Designing a minibinder against the mRNA interferase RelE/StbE

The binder covered an exposed strand edge of its target and the neighbouring helices, a surface where hydrophobic side chains lay beside a row of glutamates. The target was the mRNA interferase RelE/StbE from Gammaproteobacteria, and the binder was a 72-residue miniprotein. Nothing was measured: all structures and outcomes came from a structure prediction model.

Target sequence: MTYELEFSEKAWKEWQKLGPTLKEQFKKKLQERLVNPHVPADRLSGLGNAYKIKLRTAGYRLVYRVVDEVLVVTVIAVGKRERGSVYQQARKR

Starting binder: ERHVRIYTLDHMAREAERFRRQGKLSEAQYREIRRLLARARRRGDEAAAERAFAMLPPLPGDDGIYALIILQ

Co-folded model of the target and the binder:
Amino acid sequence: MTYELEFSEKAWKEWQKLGPTLKEQFKKKLQERLVNPHVPADRLSGLGNAYKIKLRTAGYRLVYRVVDEVLVVTVIAVGKRERGSVYQQARKR
Amino acid sequence: ERHVRIYTLDHMAREAERFRRQGKLSEAQYREIRRLLARARRRGDEAAAERAFAMLPPLPGDDGIYALIILQ
Repeated sequence: MTYELEFSEKAWKEWQKLGPTLKEQFKKKLQERLVNPHVPADRLSGLGNAYKIKLRTAGYRLVYRVVDEVLVVTVIAVGKRERGSVYQQARKR
Repeated sequence: ERHVRIYTLDHMAREAERFRRQGKLSEAQYREIRRLLARARRRGDEAAAERAFAMLPPLPGDDGIYALIILQ
């Protein structure tokens, strides 16, 4: 069973700013998460069914929300981990 | 808030098969869509993916923003 993928408009703009190498790394991870989006180790406390994807060498994070009722993964923030900015933006969204 | 729906190659393949069963695609249209999707998958050919998407009948309720991402 594979979830559908969406981006919030703000997350899409952030995605478009990524270089191709970062996009490819996130795409591989997203493909895995669309099959199995609930990853307890990456769950973000206080944000409901939200999870992170981190790239080990780049300091970038992607935050997505899972809506099981309609089988959708929605990316709500993409950005650098520095000073928690990606997570702060995810909380506002 | 408006969301950007992402259509993947697998999503388009499933929709093409559904439309064929519903009689909304001819067999020739279905075969061409399948050919374009295979080319997109094999070579990362974004133009082929866009052409395949353009051949699909409109998806129900799809009046929002969309984009294509080629996933393996």

The binder's first strand paired with the target's, with backbone hydrogen bonds from Val4 to target Phe7 and from Ile6 to target Leu5. Its second strand lay against target Trp12 and nearby side chains, and its tail reached target Lys27 and Gln31. Each mutant was made from, and compared with, the best design so far, called the incumbent. Residues below belong to the binder unless marked as the target's.

1. The first mutant had tyrosine in place of His3 and valine in place of Ile6, both in the first strand. His3 had hydrogen-bonded to target Glu6 and touched target Ser8, while Ile6 had contacted target Leu5, Glu6, Phe7 and Trp12. Predicted affinity was essentially unchanged, and the starting design stayed. Tyr3 lost the hydrogen bond but reached target Thr74; the shorter Val6 kept the strand pairing but lost target Glu6 and Trp12. The changes may have been individually mild or may have offset each other.

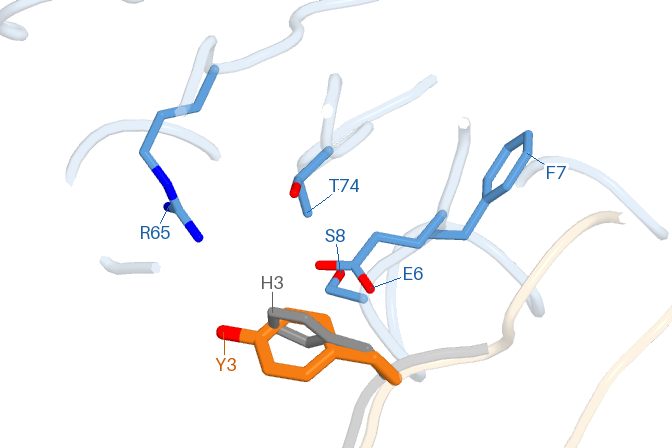
Tyrosine in place of His3 near target Glu6, Ser8 and Thr74, with the old side chain gray, the new one orange and target residues blue. Dashes in these pictures mark polar contacts in a single prediction; the text follows the consensus of the predictions, so the two can differ.

2. Next came lysine in place of Ile6 and valine in place of Ile70. Ile6 had rested on the target's hydrophobic patch, and the backbone of Ile70, in the tail, had hydrogen-bonded to target Lys27. By the model, this mutant was less likely to bind, and it was dropped. It could not be placed reliably on the target, plausibly because lysine brought a charge among nonpolar side chains.

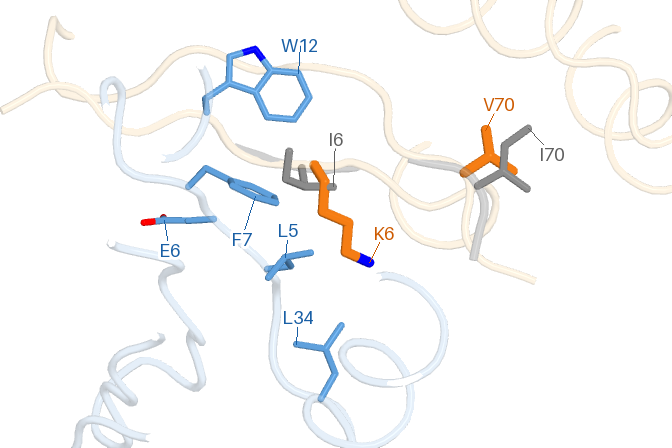
Lysine in place of Ile6 and valine in place of Ile70, with target Leu5, Phe7, Trp12 and Leu34.

3. This mutant combined glutamate in place of Arg2 with lysine in place of Ile6. Arg2, in the opening loop, had touched target Glu9 and shared a backbone hydrogen bond with it. Predicted affinity fell, so the incumbent stood. Again no dependable binding geometry emerged. Lys6 was the common suspect, although a glutamate beside target Glu9 could have added repulsion.

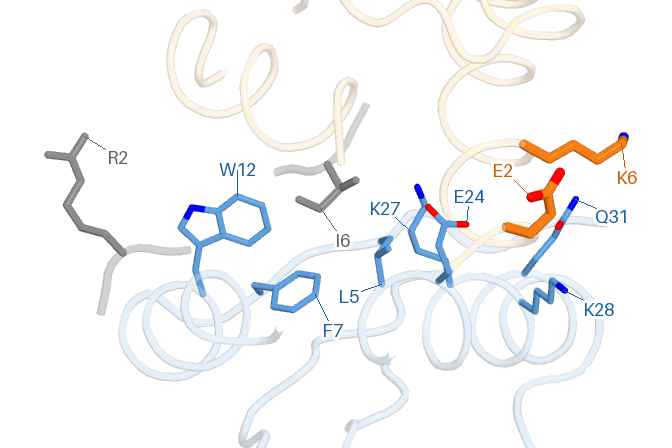
Glutamate in place of Arg2 and lysine in place of Ile6, overlaid on the earlier pose, with target Leu5, Phe7, Trp12 and Lys27.

4. The mutations were arginine in place of His11, in the first helix, and glutamine in place of Ile65, in the second strand. The old residues had only grazed target Glu4 and Glu9, respectively. Predicted affinity rose sharply, and this mutant became the incumbent. Arg11 lay against target Glu4, while Gln65 just brushed target Trp12. Elsewhere Arg5 gained contact with target Glu6, and Glu46 came near the like-charged target Glu24. A long, positive side chain probably suited the acidic strand, but neither mutation was tested alone.

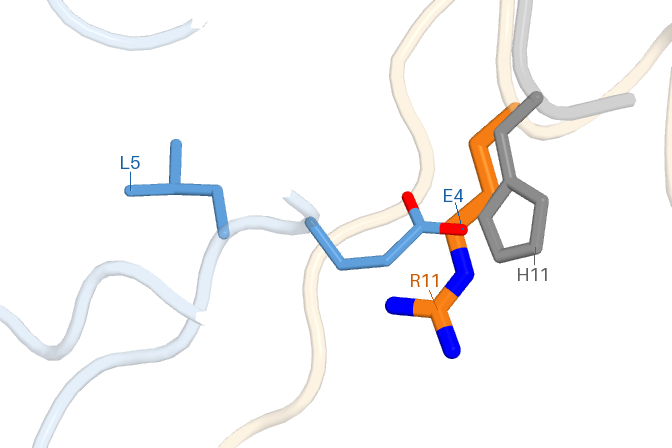
Arginine in place of His11, beside target Glu4 and Leu5.

5. Histidine in place of Arg11 was paired with leucine in place of Gln65, changing the residues that met target Glu4 and skimmed target Trp12. The pair was predicted to destabilize the complex greatly and was not kept. His11 hardly reached target Glu4, and Leu65 touched target Glu9. Arg5 lost target Glu6, and Arg14 lost a salt bridge to target Glu4. This supported a role for positive charge at position 11, though position 65 had changed too.

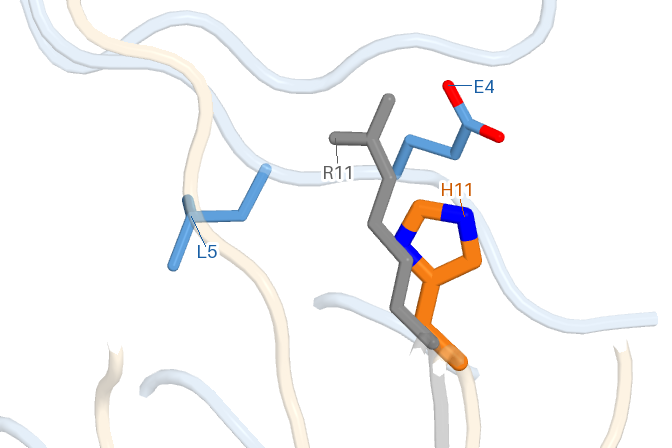
Histidine in place of Arg11, beside target Glu4 and Leu5.

6. This mutant carried tyrosine in place of both Arg11 and Ile69. Arg11 had contacted target Glu4; Ile69, in the second strand, had nestled among target Phe7, Trp12, Trp15 and Lys27. Predicted affinity decreased steeply, and the incumbent remained. Tyr11 still met target Glu4, but without a charge. Tyr69 left the three aromatic rings, touching target Leu5 and Lys27 and hydrogen-bonding to that lysine's backbone. Ile70 lost its bond to target Lys27, while Gln65 gained one to target Glu9. Poorer hydrophobic fit, lost charge or both could have been responsible.

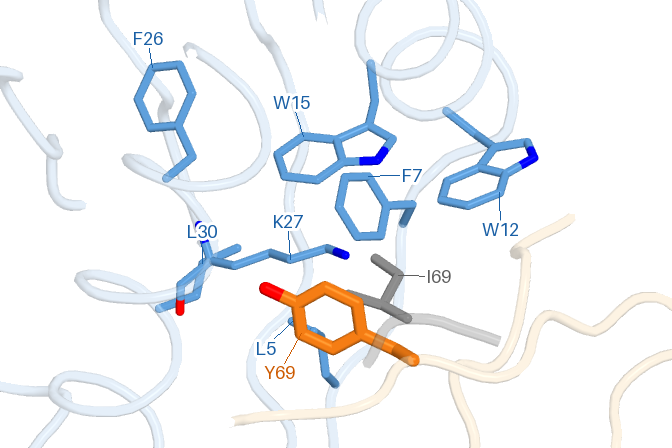
Tyrosine in place of Ile69, with target Leu5, Phe7, Trp12, Trp15 and Lys27.

7. The first strand received glutamate in place of Val4 and tryptophan in place of Ile6. Both old residues had paired with the target's backbone and touched target Trp12. The model made this mutant far less likely to bind, and it was set aside. No trustworthy pose was found. A charge and a bulky ring may have been hard to accommodate where compact aliphatic side chains had fitted.

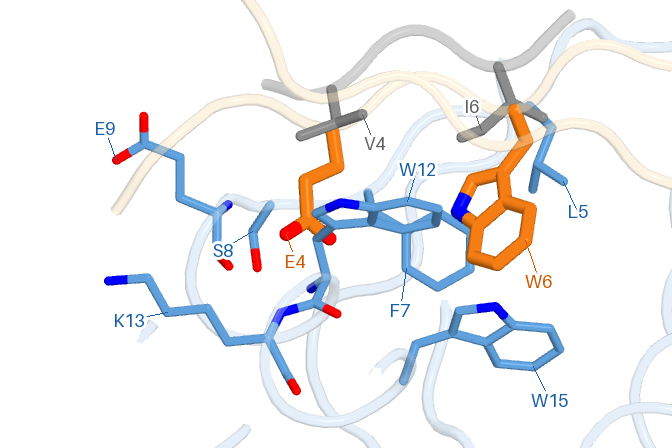
Glutamate in place of Val4 and tryptophan in place of Ile6, overlaid on the earlier pose, with target Leu5, Phe7, Glu9 and Trp12.

8. Glutamate in place of Arg51 came with tyrosine in place of Ile70. Arg51, in the third helix, had made no lasting target contact, and Ile70 had bonded to target Lys27 through its backbone. Predicted affinity held about level, leaving the incumbent in place. Glu51 also made no lasting contact, and Glu46 was no longer close to target Glu24. Tyr70 kept the backbone bond, which perhaps explained why a different side chain was tolerated.

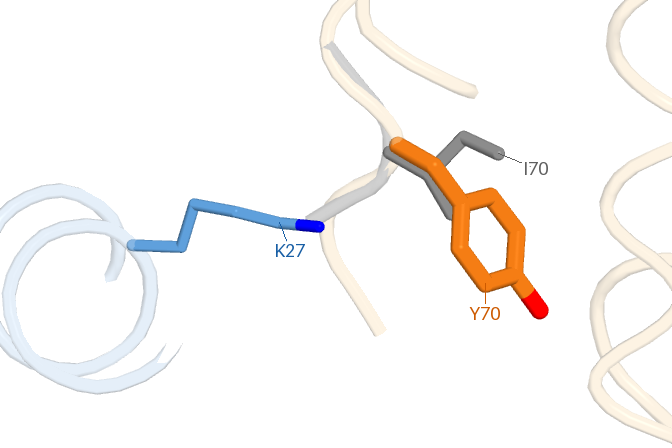
Tyrosine in place of Ile70, beside target Lys27.

9. Tryptophan was tried in place of both Arg5 and Ile70. Arg5, in the first strand, had lain against target Glu6, and Ile70 had held the bond to target Lys27. These mutations were expected to reduce affinity substantially, and neither was retained. Trp5 still touched target Glu6, whereas Trp70 lost the hydrogen bond and only grazed the lysine. Removing a positive charge beside a glutamate and loosening the tail were both plausible costs.

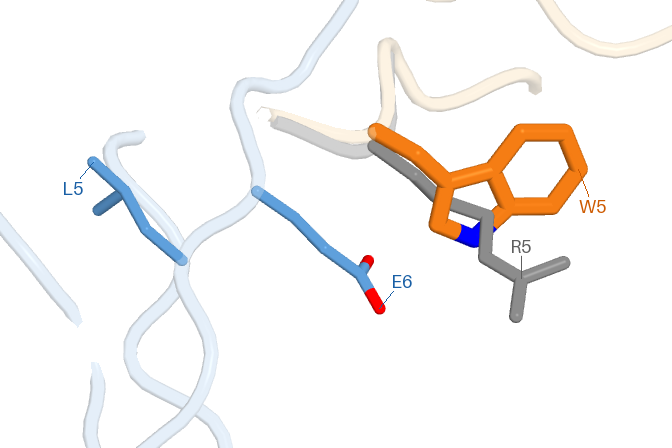
Tryptophan in place of Arg5, beside target Leu5 and Glu6.

10. This mutant had lysine in place of both Arg2 and Arg11. In the incumbent, Arg2 had formed a salt bridge with target Glu9, and Arg11 had touched target Glu4. There was little change in predicted affinity, so both arginines stayed. Lys2 traded the salt bridge for a backbone hydrogen bond to target Glu9, and Lys11 formed a salt bridge with target Glu4. Preserving the charges probably made the exchange easy.

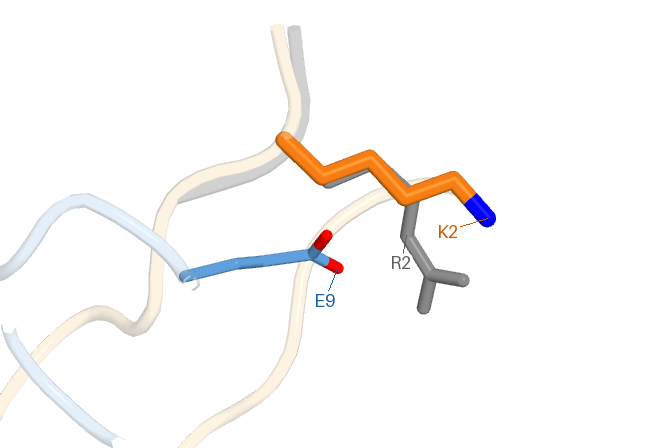
Lysine in place of Arg2, beside target Glu9.

11. Tryptophan in place of Arg5 was combined with lysine in place of Arg11. The arginines had contacted target Glu6 and Glu4, respectively. Predicted affinity decreased, and the mutant was discarded. Trp5 made only glancing contact with target Leu5 and Glu6, while Lys11 again bridged to target Glu4. Since Lys11 had been tolerated in the previous mutant, the change at position 5 was the likelier cause.

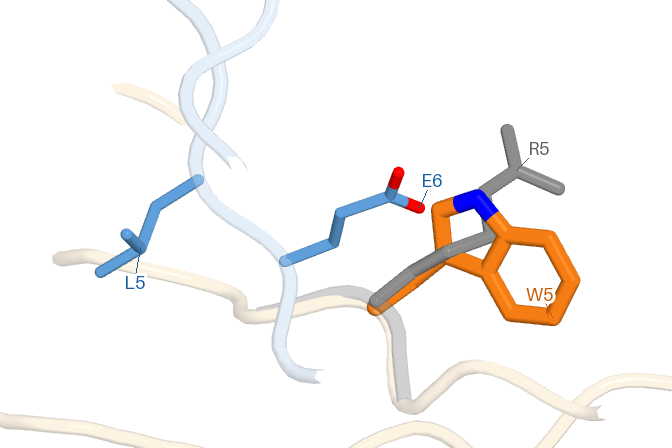
Tryptophan in place of Arg5, with target Leu5 and Glu6.

12. The next mutations were arginine in place of Pro57 and valine in place of Ile70. Pro57, in the third helix, had no persistent target contact, and Ile70 had made its backbone bond to target Lys27. Together they were predicted to stabilize the complex, and both entered the incumbent. Val70 kept the bond and Arg57 gained no steady partner, so the contacts did not explain the gain. Removing a proline may have helped the helix.

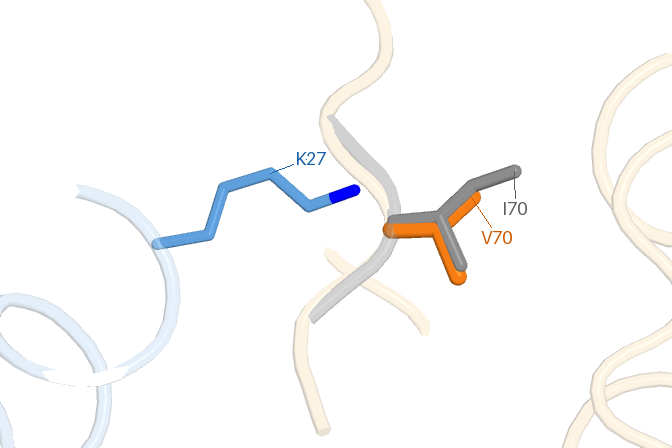
Valine in place of Ile70, beside target Lys27.

13. Leucine in place of Ile6 accompanied methionine in place of Arg14. Ile6 had paired with target Leu5 and touched target Phe7 and Trp12; Arg14, in the first helix, had formed a salt bridge with target Glu4. Predicted affinity fell a long way, and the incumbent stayed. Leu6 kept the hydrophobic contacts but lost the backbone bond, and Met14 had no regular contact. Ile69 shifted from target Phe7 and Trp12 to target Leu5, and His3 lost its packing against target Glu6. Both the missing salt bridge and leucine's weaker preference for strands could have contributed.

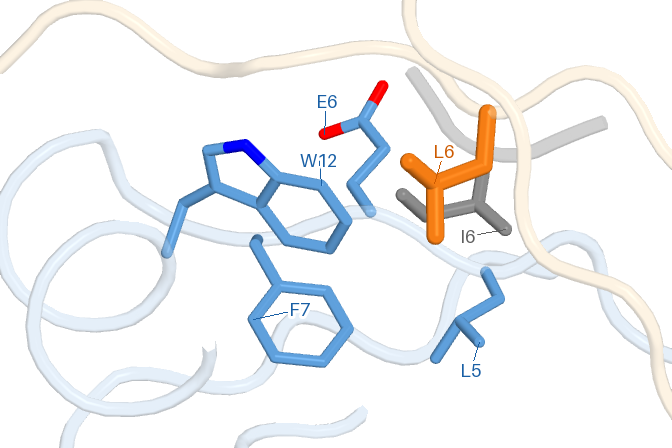
Leucine in place of Ile6, with target Leu5, Glu6, Phe7 and Trp12.

14. The tail received methionine in place of Val70 and asparagine in place of Leu71. Val70 had bonded to target Lys27, and Leu71 had leaned on target Lys27 and Gln31. This mutant was less likely to bind, by the model, and was not carried forward. Met70 preserved the bond, but Asn71 scarcely reached target Gln31, and Gln72 lost its backbone bond to that residue. A shorter, polar side chain at position 71 probably cost more than Arg11 gained from a new salt bridge to target Glu4.

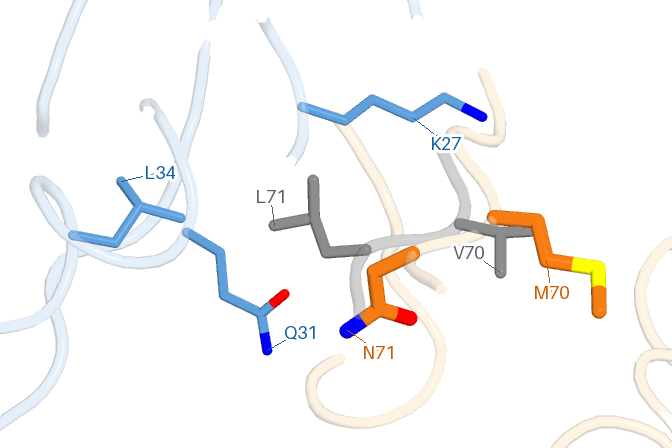
Methionine in place of Val70 and asparagine in place of Leu71, with target Lys27, Gln31 and Leu34.

15. Lysine in place of Arg2 was paired with alanine in place of Pro60. Arg2 had rested against target Glu9, while Pro60, in the third helix, had no consistent target contact. The pair was expected to enhance affinity, and the mutant became the incumbent. Lys2 made a backbone hydrogen bond with target Glu9, and Ala60 gained no steady contact. Either that bond or a more regular helix might have helped.

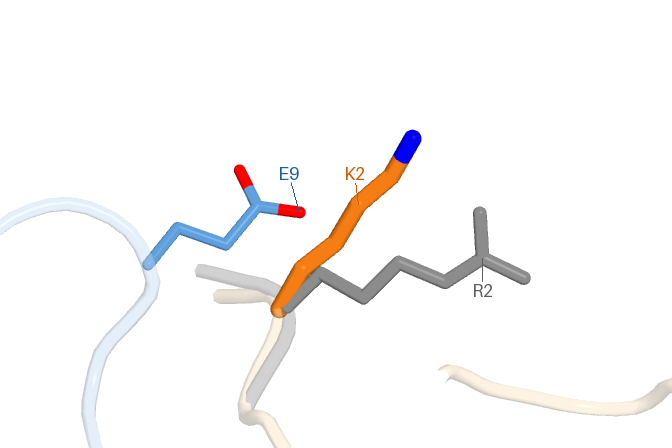
Lysine in place of Arg2, with target Glu9.

16. This mutant had arginine in place of Lys2 and histidine in place of Gln72. Lys2 had bonded to the backbone of target Glu9, and the terminal Gln72 had by now only brushed target Gln31. Predicted affinity scarcely moved, and the incumbent was retained. Arg2 and His72 touched those respective partners only lightly. Losing the bond at little apparent cost suggested that Ala60 had mattered in the previous mutant, without proving it.

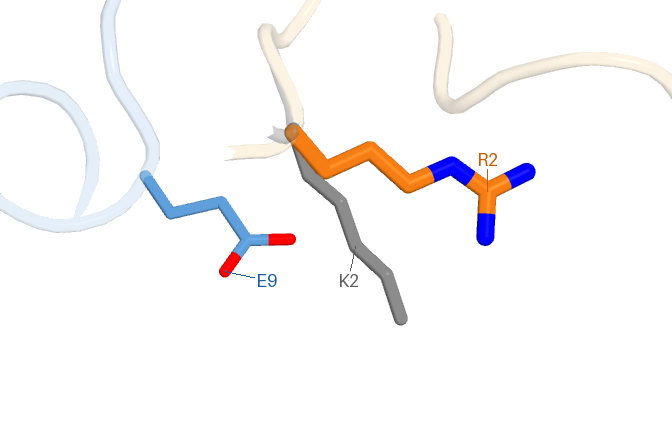
Arginine in place of Lys2, beside target Glu9.

17. Lysine in place of Arg11 came with leucine in place of Ile69. Arg11 had touched target Glu4, and Ile69 had contacted target Phe7, Trp12, Trp15 and Lys27. By the model, the mutant was about as likely to bind as the incumbent, which stayed. Lys11 added a salt bridge to target Glu4, while Glu46 lost one to target Lys27. Leu69 kept its partners except for target Trp12, suggesting that another aliphatic side chain of the same size could serve there.

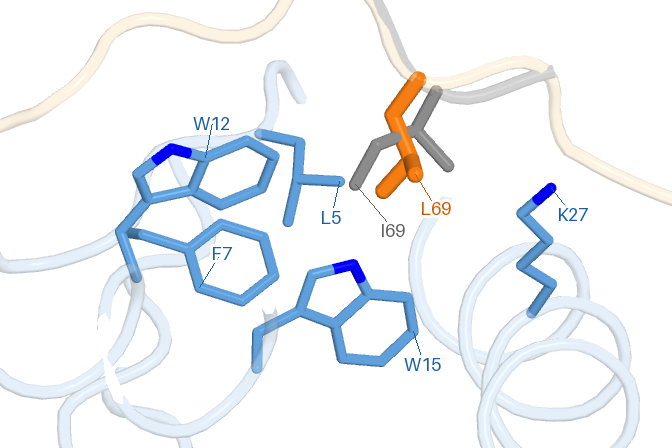
Leucine in place of Ile69, with target Phe7, Trp12, Trp15 and Lys27.

The best design overall was mutant 15: EKHVRIYTLDRMAREAERFRRQGKLSEAQYREIRRLLARARRRGDEAAAERAFAMLRPLAGDDGQYALIVLQ

It carried lysine in place of Arg2, arginine in place of His11 and Pro57, alanine in place of Pro60, glutamine in place of Ile65 and valine in place of Ile70. Its interface was modelled with confidence, and its predicted affinity was far above that of the starting design.

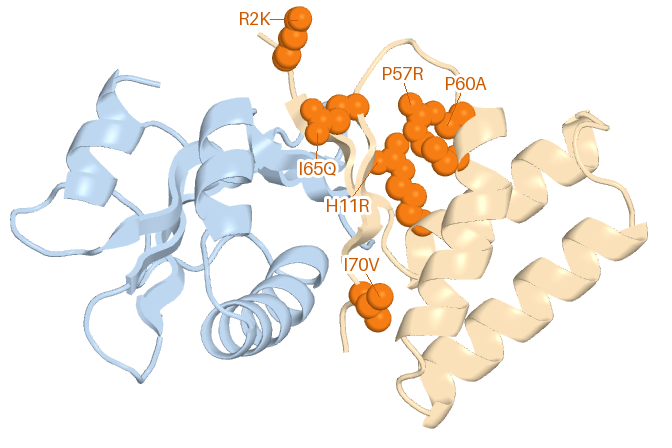
The whole final complex, with the target pale blue, the binder pale orange and side chains that differ from the start as orange spheres.

The predictions favored a binder that paired with the target's strand through compact, beta-branched residues at positions 4 and 6. They also favored an aliphatic residue at position 69 against target Phe7 and Trp15, and leucine at position 71 against target Lys27 and Gln31. Along the acidic strand, the preferred side chains were positive: arginine at position 5 for target Glu6, and arginine or lysine at position 11 with arginine at position 14 for target Glu4. Position 2 accepted either basic residue. Position 70 worked through its backbone, with isoleucine, valine and tyrosine all tolerated. Replacing the prolines of the third helix accompanied gains in predicted affinity.

Because mutations came in pairs, the features to avoid were inferred. The predictions disfavored charge or bulk at positions 4 and 6, loss of positive charge at positions 5, 11 and 14, tyrosine at 69, tryptophan at 70 and a short polar residue at 71. Even leucine at position 6 was suspect, since it came with the loss of a backbone bond between the two strands.